# Changing a minibinder against a phage major capsid protein

The binder covers a largely helical patch on a phage major capsid protein from Gemmatimonadota, where acidic side chains flank small residues and a short, glycine-rich loop.

Target sequence: MPMDSFEQQQQDLDPHRKEERDAAAVELAGRIRQKGVEVSGTETSAQLDDLNTAIDRFEAAVTARGGDPMINTPTSVPPENPDFVVPRRDEGEDIDTYTGRIIAAGGRLEKADL

Starting binder, 83 residues: PSKRERLIRIAIRRLQFLAEEQRGSPLAEALAALLRAVEERSPRGFAEALRGARELQRQYRRRNRFVGEDEIKPIVRALEQLA

Structure prediction before any mutation:
């Protein structure tokens, strides 16, 4: 039986470009997981880059407030300040929606009088 | 503790962690020098440490963009507010 149309589309792509994209996504996912943030492994490198940028901006906001991002993570028990912890991903949450929540949380932290 | 003291503690904690992680690497001496500069708790010490941390960040970016660069970022951010 021939491959289905989805697999045929995959074969039409430049294999070297796909391998590079997959490797980049794996590296980004690993960096994100080291920060205590969940990623499923099915996200694109563009999605992971947007997520990582949002997390990085959130951490910058924490530092600006005198907080330490390494002790205020989703895996900290307990964190120094719960307001300095990047939002956790909800079960089944779309990555772009989650990224938006992190951006919103970072914006609130940047504007808060703490 | 004050925001200034919290920032100093962040820089010290991160530099201690990195220096231990880098034991045996050519970067260990550079990290130790940055730590001592921060421990001086002086404007000159902070400015010196910031300059060195930014250089290390550039070197990490060229050699290992992900792990080293991410670890140096909190140090640079804290020092930028202190210097």

Binder helix 1 follows the loop, with I10, R13 and R14 gathered around target D68. From helix 4, K73 and R77 form salt bridges with target D56, while F66 rests on target E27. All structures and binding outcomes here are computational estimates, and none has been measured. Each candidate is made from the baseline, the best design so far, and residues belong to the binder unless marked as the target's.

1. I10N+V67I+A78I changes I10, which lies against target D68, and two helix 4 residues: V67, without a steady contact, and A78, which grazes target T63. Affinity is estimated to be lower than the baseline's. No reliable pose emerges, perhaps because asparagine cannot reproduce isoleucine's packing.

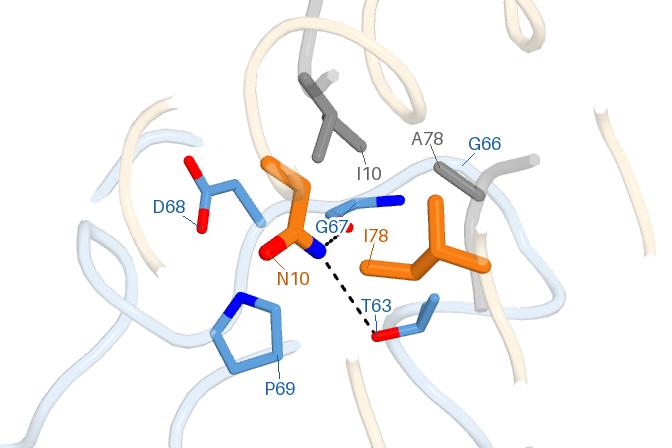
I10N and A78I near target T63 and G66 to P69, with old side chains gray, new ones orange and target residues blue. Each close-up shows one of several predicted models, with close polar atoms joined by dashes; the text counts only contacts that most of the models share.

2. I10N+A78I makes the same changes beside target D68 and T63 but keeps V67. In the model, it seems to bind less strongly than the baseline. The pose is again uncertain, so the loss does not require V67I.

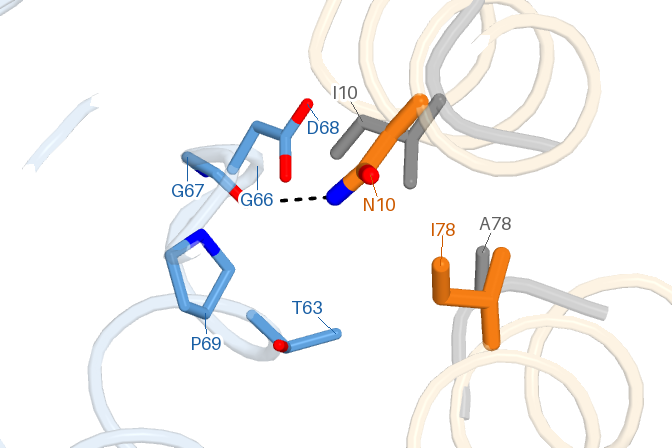
I10N and A78I with target T63, G67 and D68.

3. R14W+F66W replaces an arginine that pairs with target D68 and touches target M70, and enlarges the ring on target E27. The interface is predicted to bind worse. Its geometry is unresolved; lost charge or added bulk could be responsible.

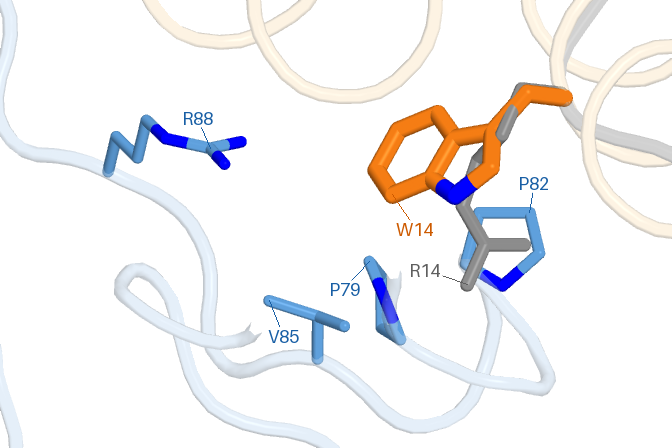
R14W, old binder overlaid on the new pose, with target P79, P82, V85 and R88.

4. I10R+R65D+K73N changes the isoleucine on target D68, an unengaged helix 4 arginine and the lysine paired with target D56. Computed binding is likely worse than the baseline's. The binder has no dependable placement, plausibly because both contacting helices are disturbed.

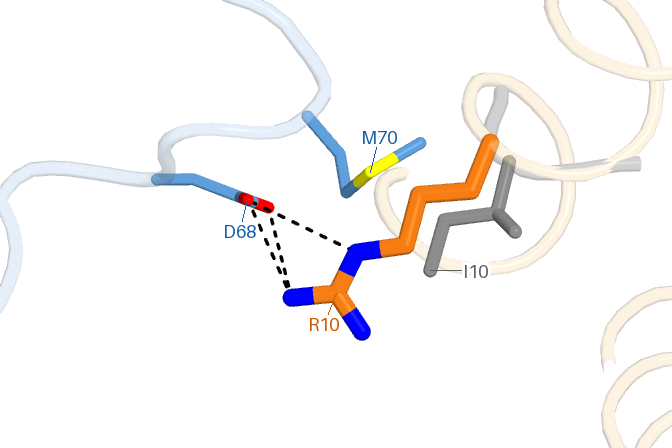
I10R in overlay, with target D68 and M70.

5. F66L+K73N+Q81I alters helix 4 where it meets target E27, pairs with target D56 and brushes target T63 and A64, respectively. Predicted affinity is compromised. Without a settled pose, the smaller side chain at 66 and the missing charge at 73 are only suspects.

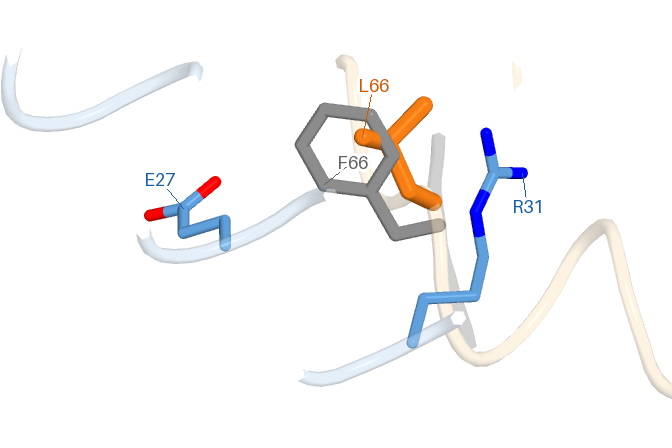
F66L with target E27 and R31.

6. F17E+P43A changes residues in helices 1 and 3, neither in steady contact with the target. Estimated affinity falls below the baseline's. The pose is uncertain, and the contacts do not explain the loss.

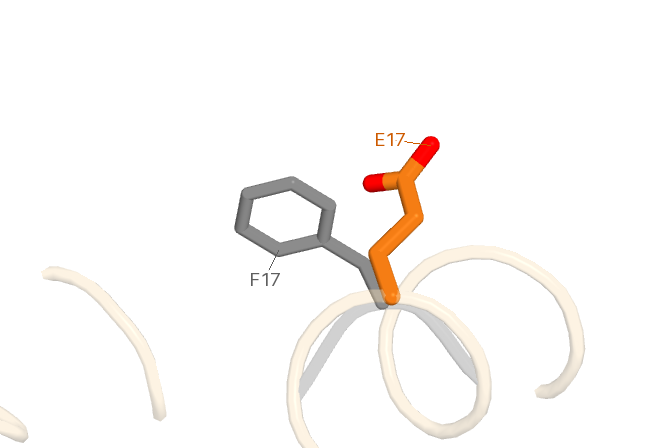
F17E in overlay, with no target residue near enough to draw.

7. K3L+K73M replaces two lysines: K3 in helix 1 hydrogen-bonds to the backbone of target A64, and K73 pairs with target D56. The modelled candidate seems to bind more strongly and becomes the baseline. L3 lies against target R65, while M73 has no steady partner. Leucine may suit the aliphatic stem of that arginine, though neither change is tested alone.

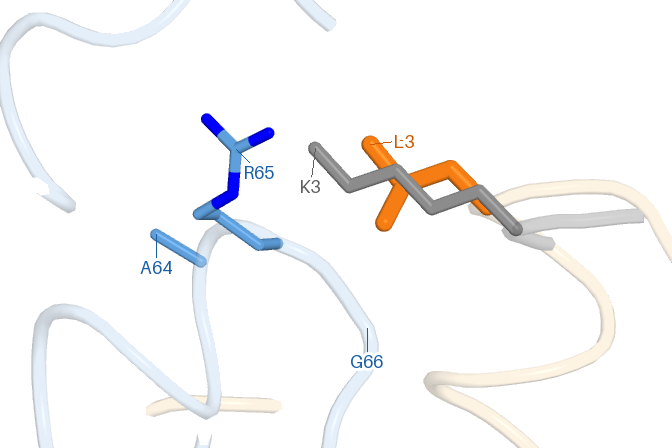
K3L with target A64, R65 and G66.

8. L3E+F66Y puts an acid in place of the leucine on target R65 and adds a hydroxyl to the ring now touching target E27 and R31. The interface is expected to bind far worse. No clear pose forms; both polar groups may be costly to desolvate.

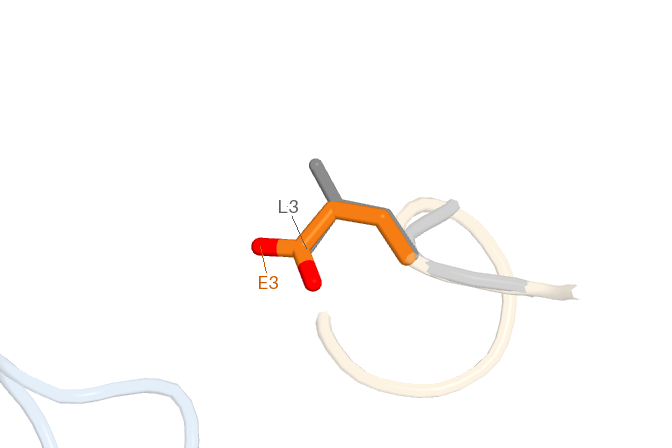
L3E in overlay, with no target residue in drawing range.

9. L3Q+R13K+D70Q changes the leucine on target R65 and two charged residues. R13 pairs with target D68 and touches target M70 and I71; D70, in helix 4, bridges to target R31 and K35 but lies near the like-charged target D56. Predicted binding is likely far worse than the baseline's. Placement is unreliable, possibly because lysine lacks arginine's broad guanidinium group and glutamine cannot form salt bridges.

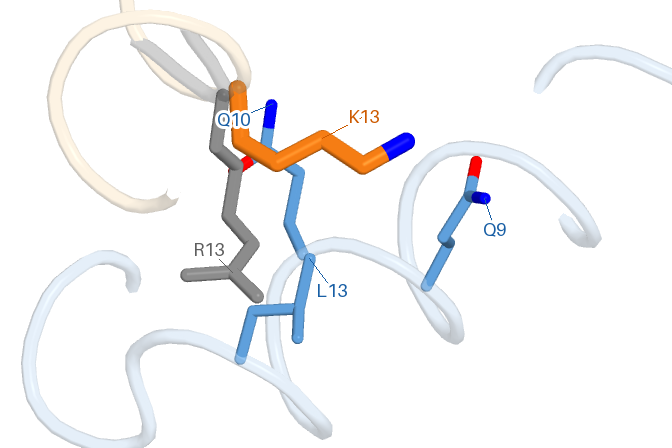
R13K in overlay, with target Q9, Q10 and L13.

10. L7S+R14L changes helix 1 residues resting on target T63 and M70, respectively. Computed affinity is severely compromised. No pose is trustworthy, and the shorter side chains may simply fail to reach their partners.

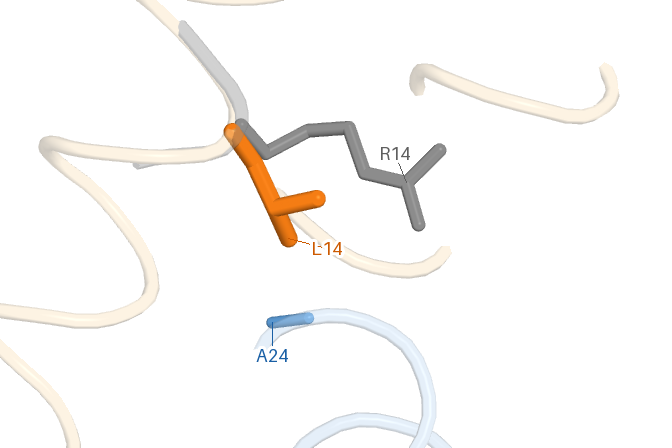
R14L in overlay, with target A24.

11. L3F+V67I swaps the leucine on target R65 for an aromatic ring and enlarges the unengaged V67. Affinity is estimated to be far below the baseline's. The pose is undefined although both positions stay nonpolar, suggesting that shape matters at one or both.

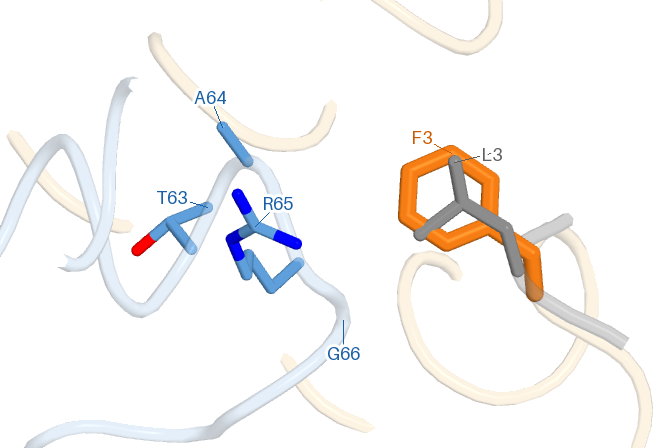
L3F with target T63 to G66.

12. F17I+E69T+R77H changes F17, now against target M70, the unengaged E69 in helix 4, and R77, which lies on target A60. It seems to bind less strongly in the model. The pose shifts: H77 meets target A60 and T63, T69 grazes target R31, and I17 has no steady contact. I10 also leaves target G67 and R13 loses its salt bridge to target D68, so a looser hold on the loop may explain the decline.

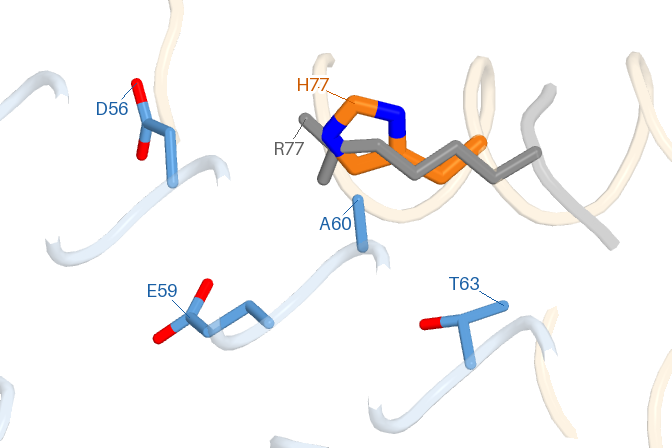
R77H with target D56, E59, A60 and T63.

13. I10R+F17R+Q81R places arginines where the binder covers target G67 and D68, touches target M70, and skims target T63 and A64. The interface is predicted to bind far worse. No convincing pose remains, perhaps because long, charged side chains fit poorly where nonpolar ones sat.

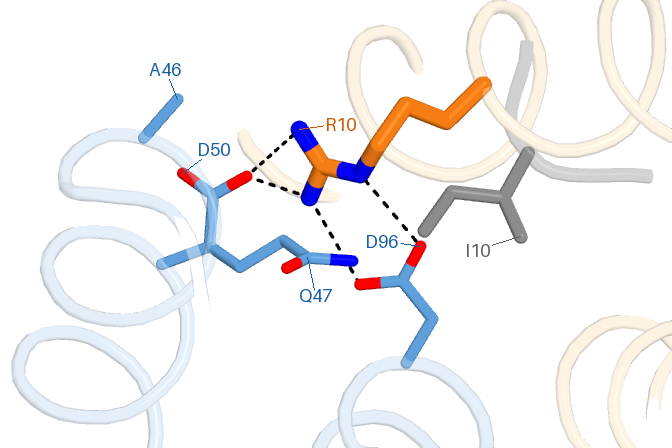
I10R in overlay, with target A46, Q47, D50 and D96.

14. R65P+M73K changes two helix 4 residues that lack steady target contacts. Computed binding is likely better than the baseline's, and both changes carry forward. K73 regains its salt bridge with target D56, while P65 stays unengaged. The charge pair is a plausible cause, but proline could contribute by restricting the backbone.

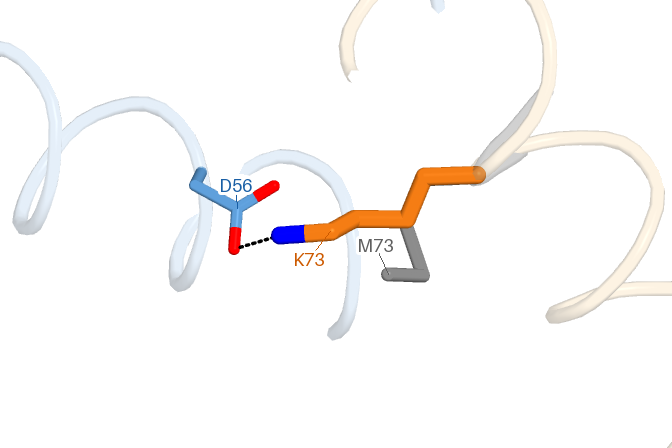
M73K with target D56.

15. I10N+F66Y adds polarity at the contacts with target D68 and with target E27 and R31. Predicted affinity is sharply reduced. The pose is unresolved; each change has appeared in a weaker candidate before, and either could spoil the packing.

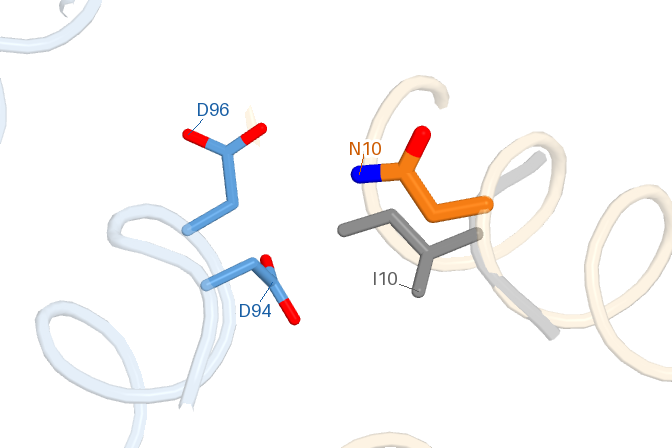
I10N in overlay, with target D94 and D96.

16. L3E+A78D+Q81R puts charges on three residues that lightly touch the stretch from target T63 to G66. Affinity is estimated to be much lower than the baseline's. No firm placement emerges, possibly because this mostly uncharged stretch offers little compensation for desolvating them.

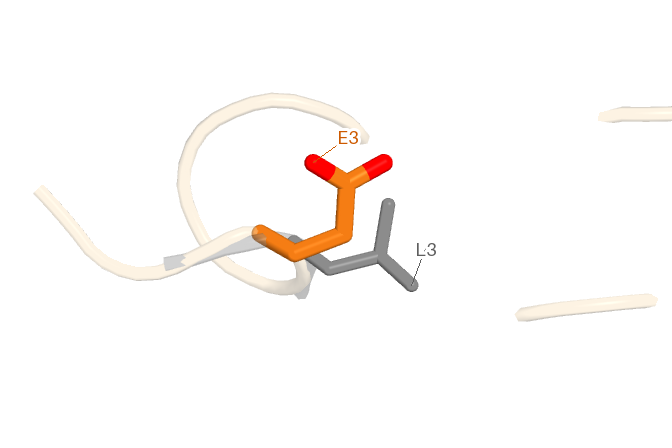
L3E in overlay, with no target residue close enough to show.

17. R14F+R77N replaces R14, on target M70, and R77, which pairs with target D56 and lies across target A60 and T63. The modelled candidate seems to bind far less strongly. Its pose is uncertain, and losing two long, positive side chains near target acids is a likely reason.

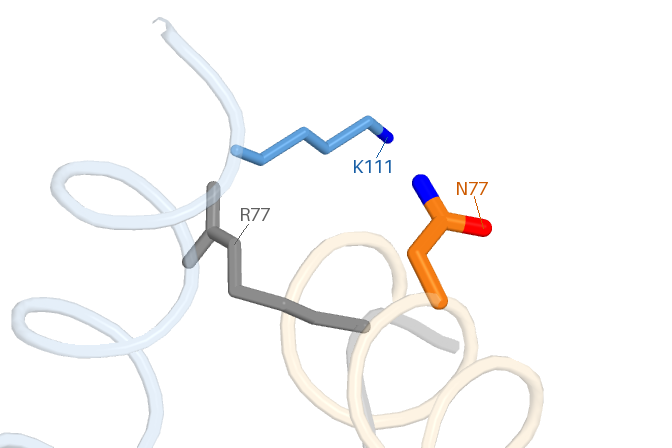
R77N in overlay, with target K111.

18. L3E+R61A+V67L changes L3, which brushes target A64 to G66, and unengaged residues in helices 3 and 4. The interface is expected to bind far worse. There is no reliable pose. Every candidate containing L3E fares this way, which casts suspicion on it without isolating it.

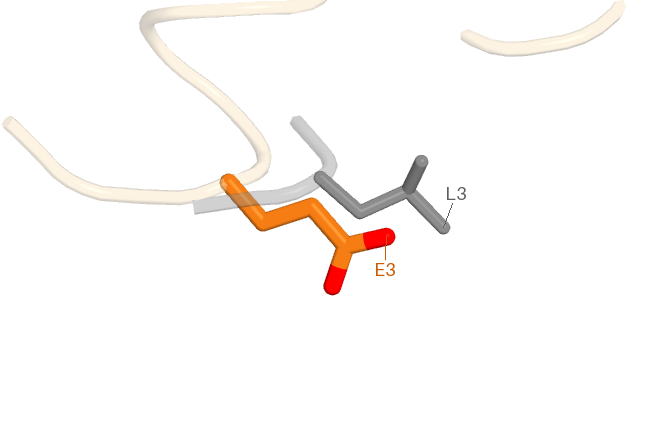
L3E in overlay, without any target residue near enough to draw.

19. R4E+E71K+A78I reverses two charges without steady target contacts, in helices 1 and 4, and enlarges the alanine grazing target T63. Predicted binding is likely better, and this becomes the baseline. E4 and K71 remain unengaged, and I78 still only grazes target T63. Elsewhere, R14 regains its salt bridge with target D68, while R6 leaves target G66 and both R13 and F17 leave target M70. The benefit may therefore be indirect. That I78 is tolerated here also points toward I10N as the liability in candidates 1 and 2.

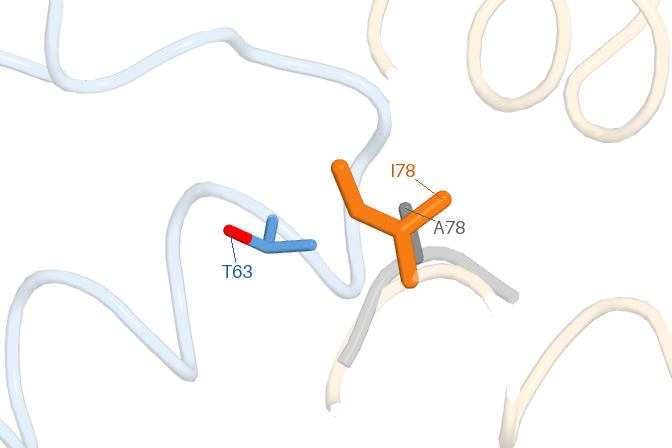
A78I with target T63.

The best design overall is candidate 19, which carries K3L+R4E+R65P+E71K+A78I relative to the start. It has a confidently modelled interface and is predicted to bind far better than the starting binder.

Final sequence: PSLEERLIRIAIRRLQFLAEEQRGSPLAEALAALLRAVEERSPRGFAEALRGARELQRQYRRRNPFVGEDKIKPIVRILEQLA

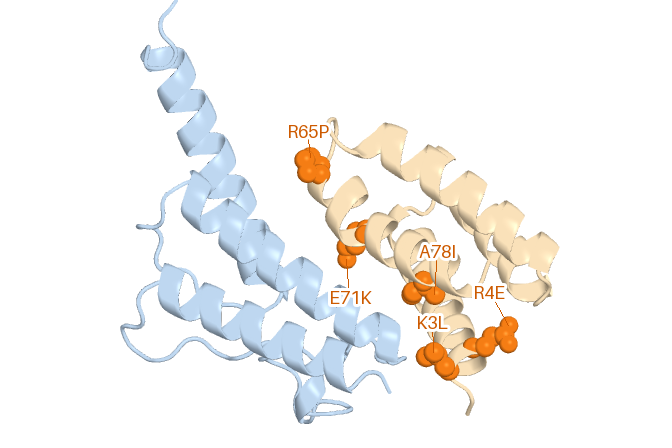
The final complex, with the target pale blue, the binder pale orange and side chains that differ from the start as orange spheres.

For this target, the predictions favor charge pairing at three sites, supported by close packing. On helix 1, arginines at 13 and 14 pair with target D68, R14 also touches target M70, and a nonpolar isoleucine at 10 covers target G67 and D68. On helix 4, K73 and R77 pair with target D56, the long R77 side chain crosses target A60 and T63, and an acid at 70 meets target R31. The charge at 73 appears negotiable, since one improved candidate has methionine there. At the edge, the predictions favor keeping leucine at 3 and phenylalanine at 66.

They disfavor polar or charged residues at 10, glutamate at 3, and replacement of F17 or of the arginines at 13, 14 and 77. Because every candidate combines changes, these preferences for individual positions remain inferences.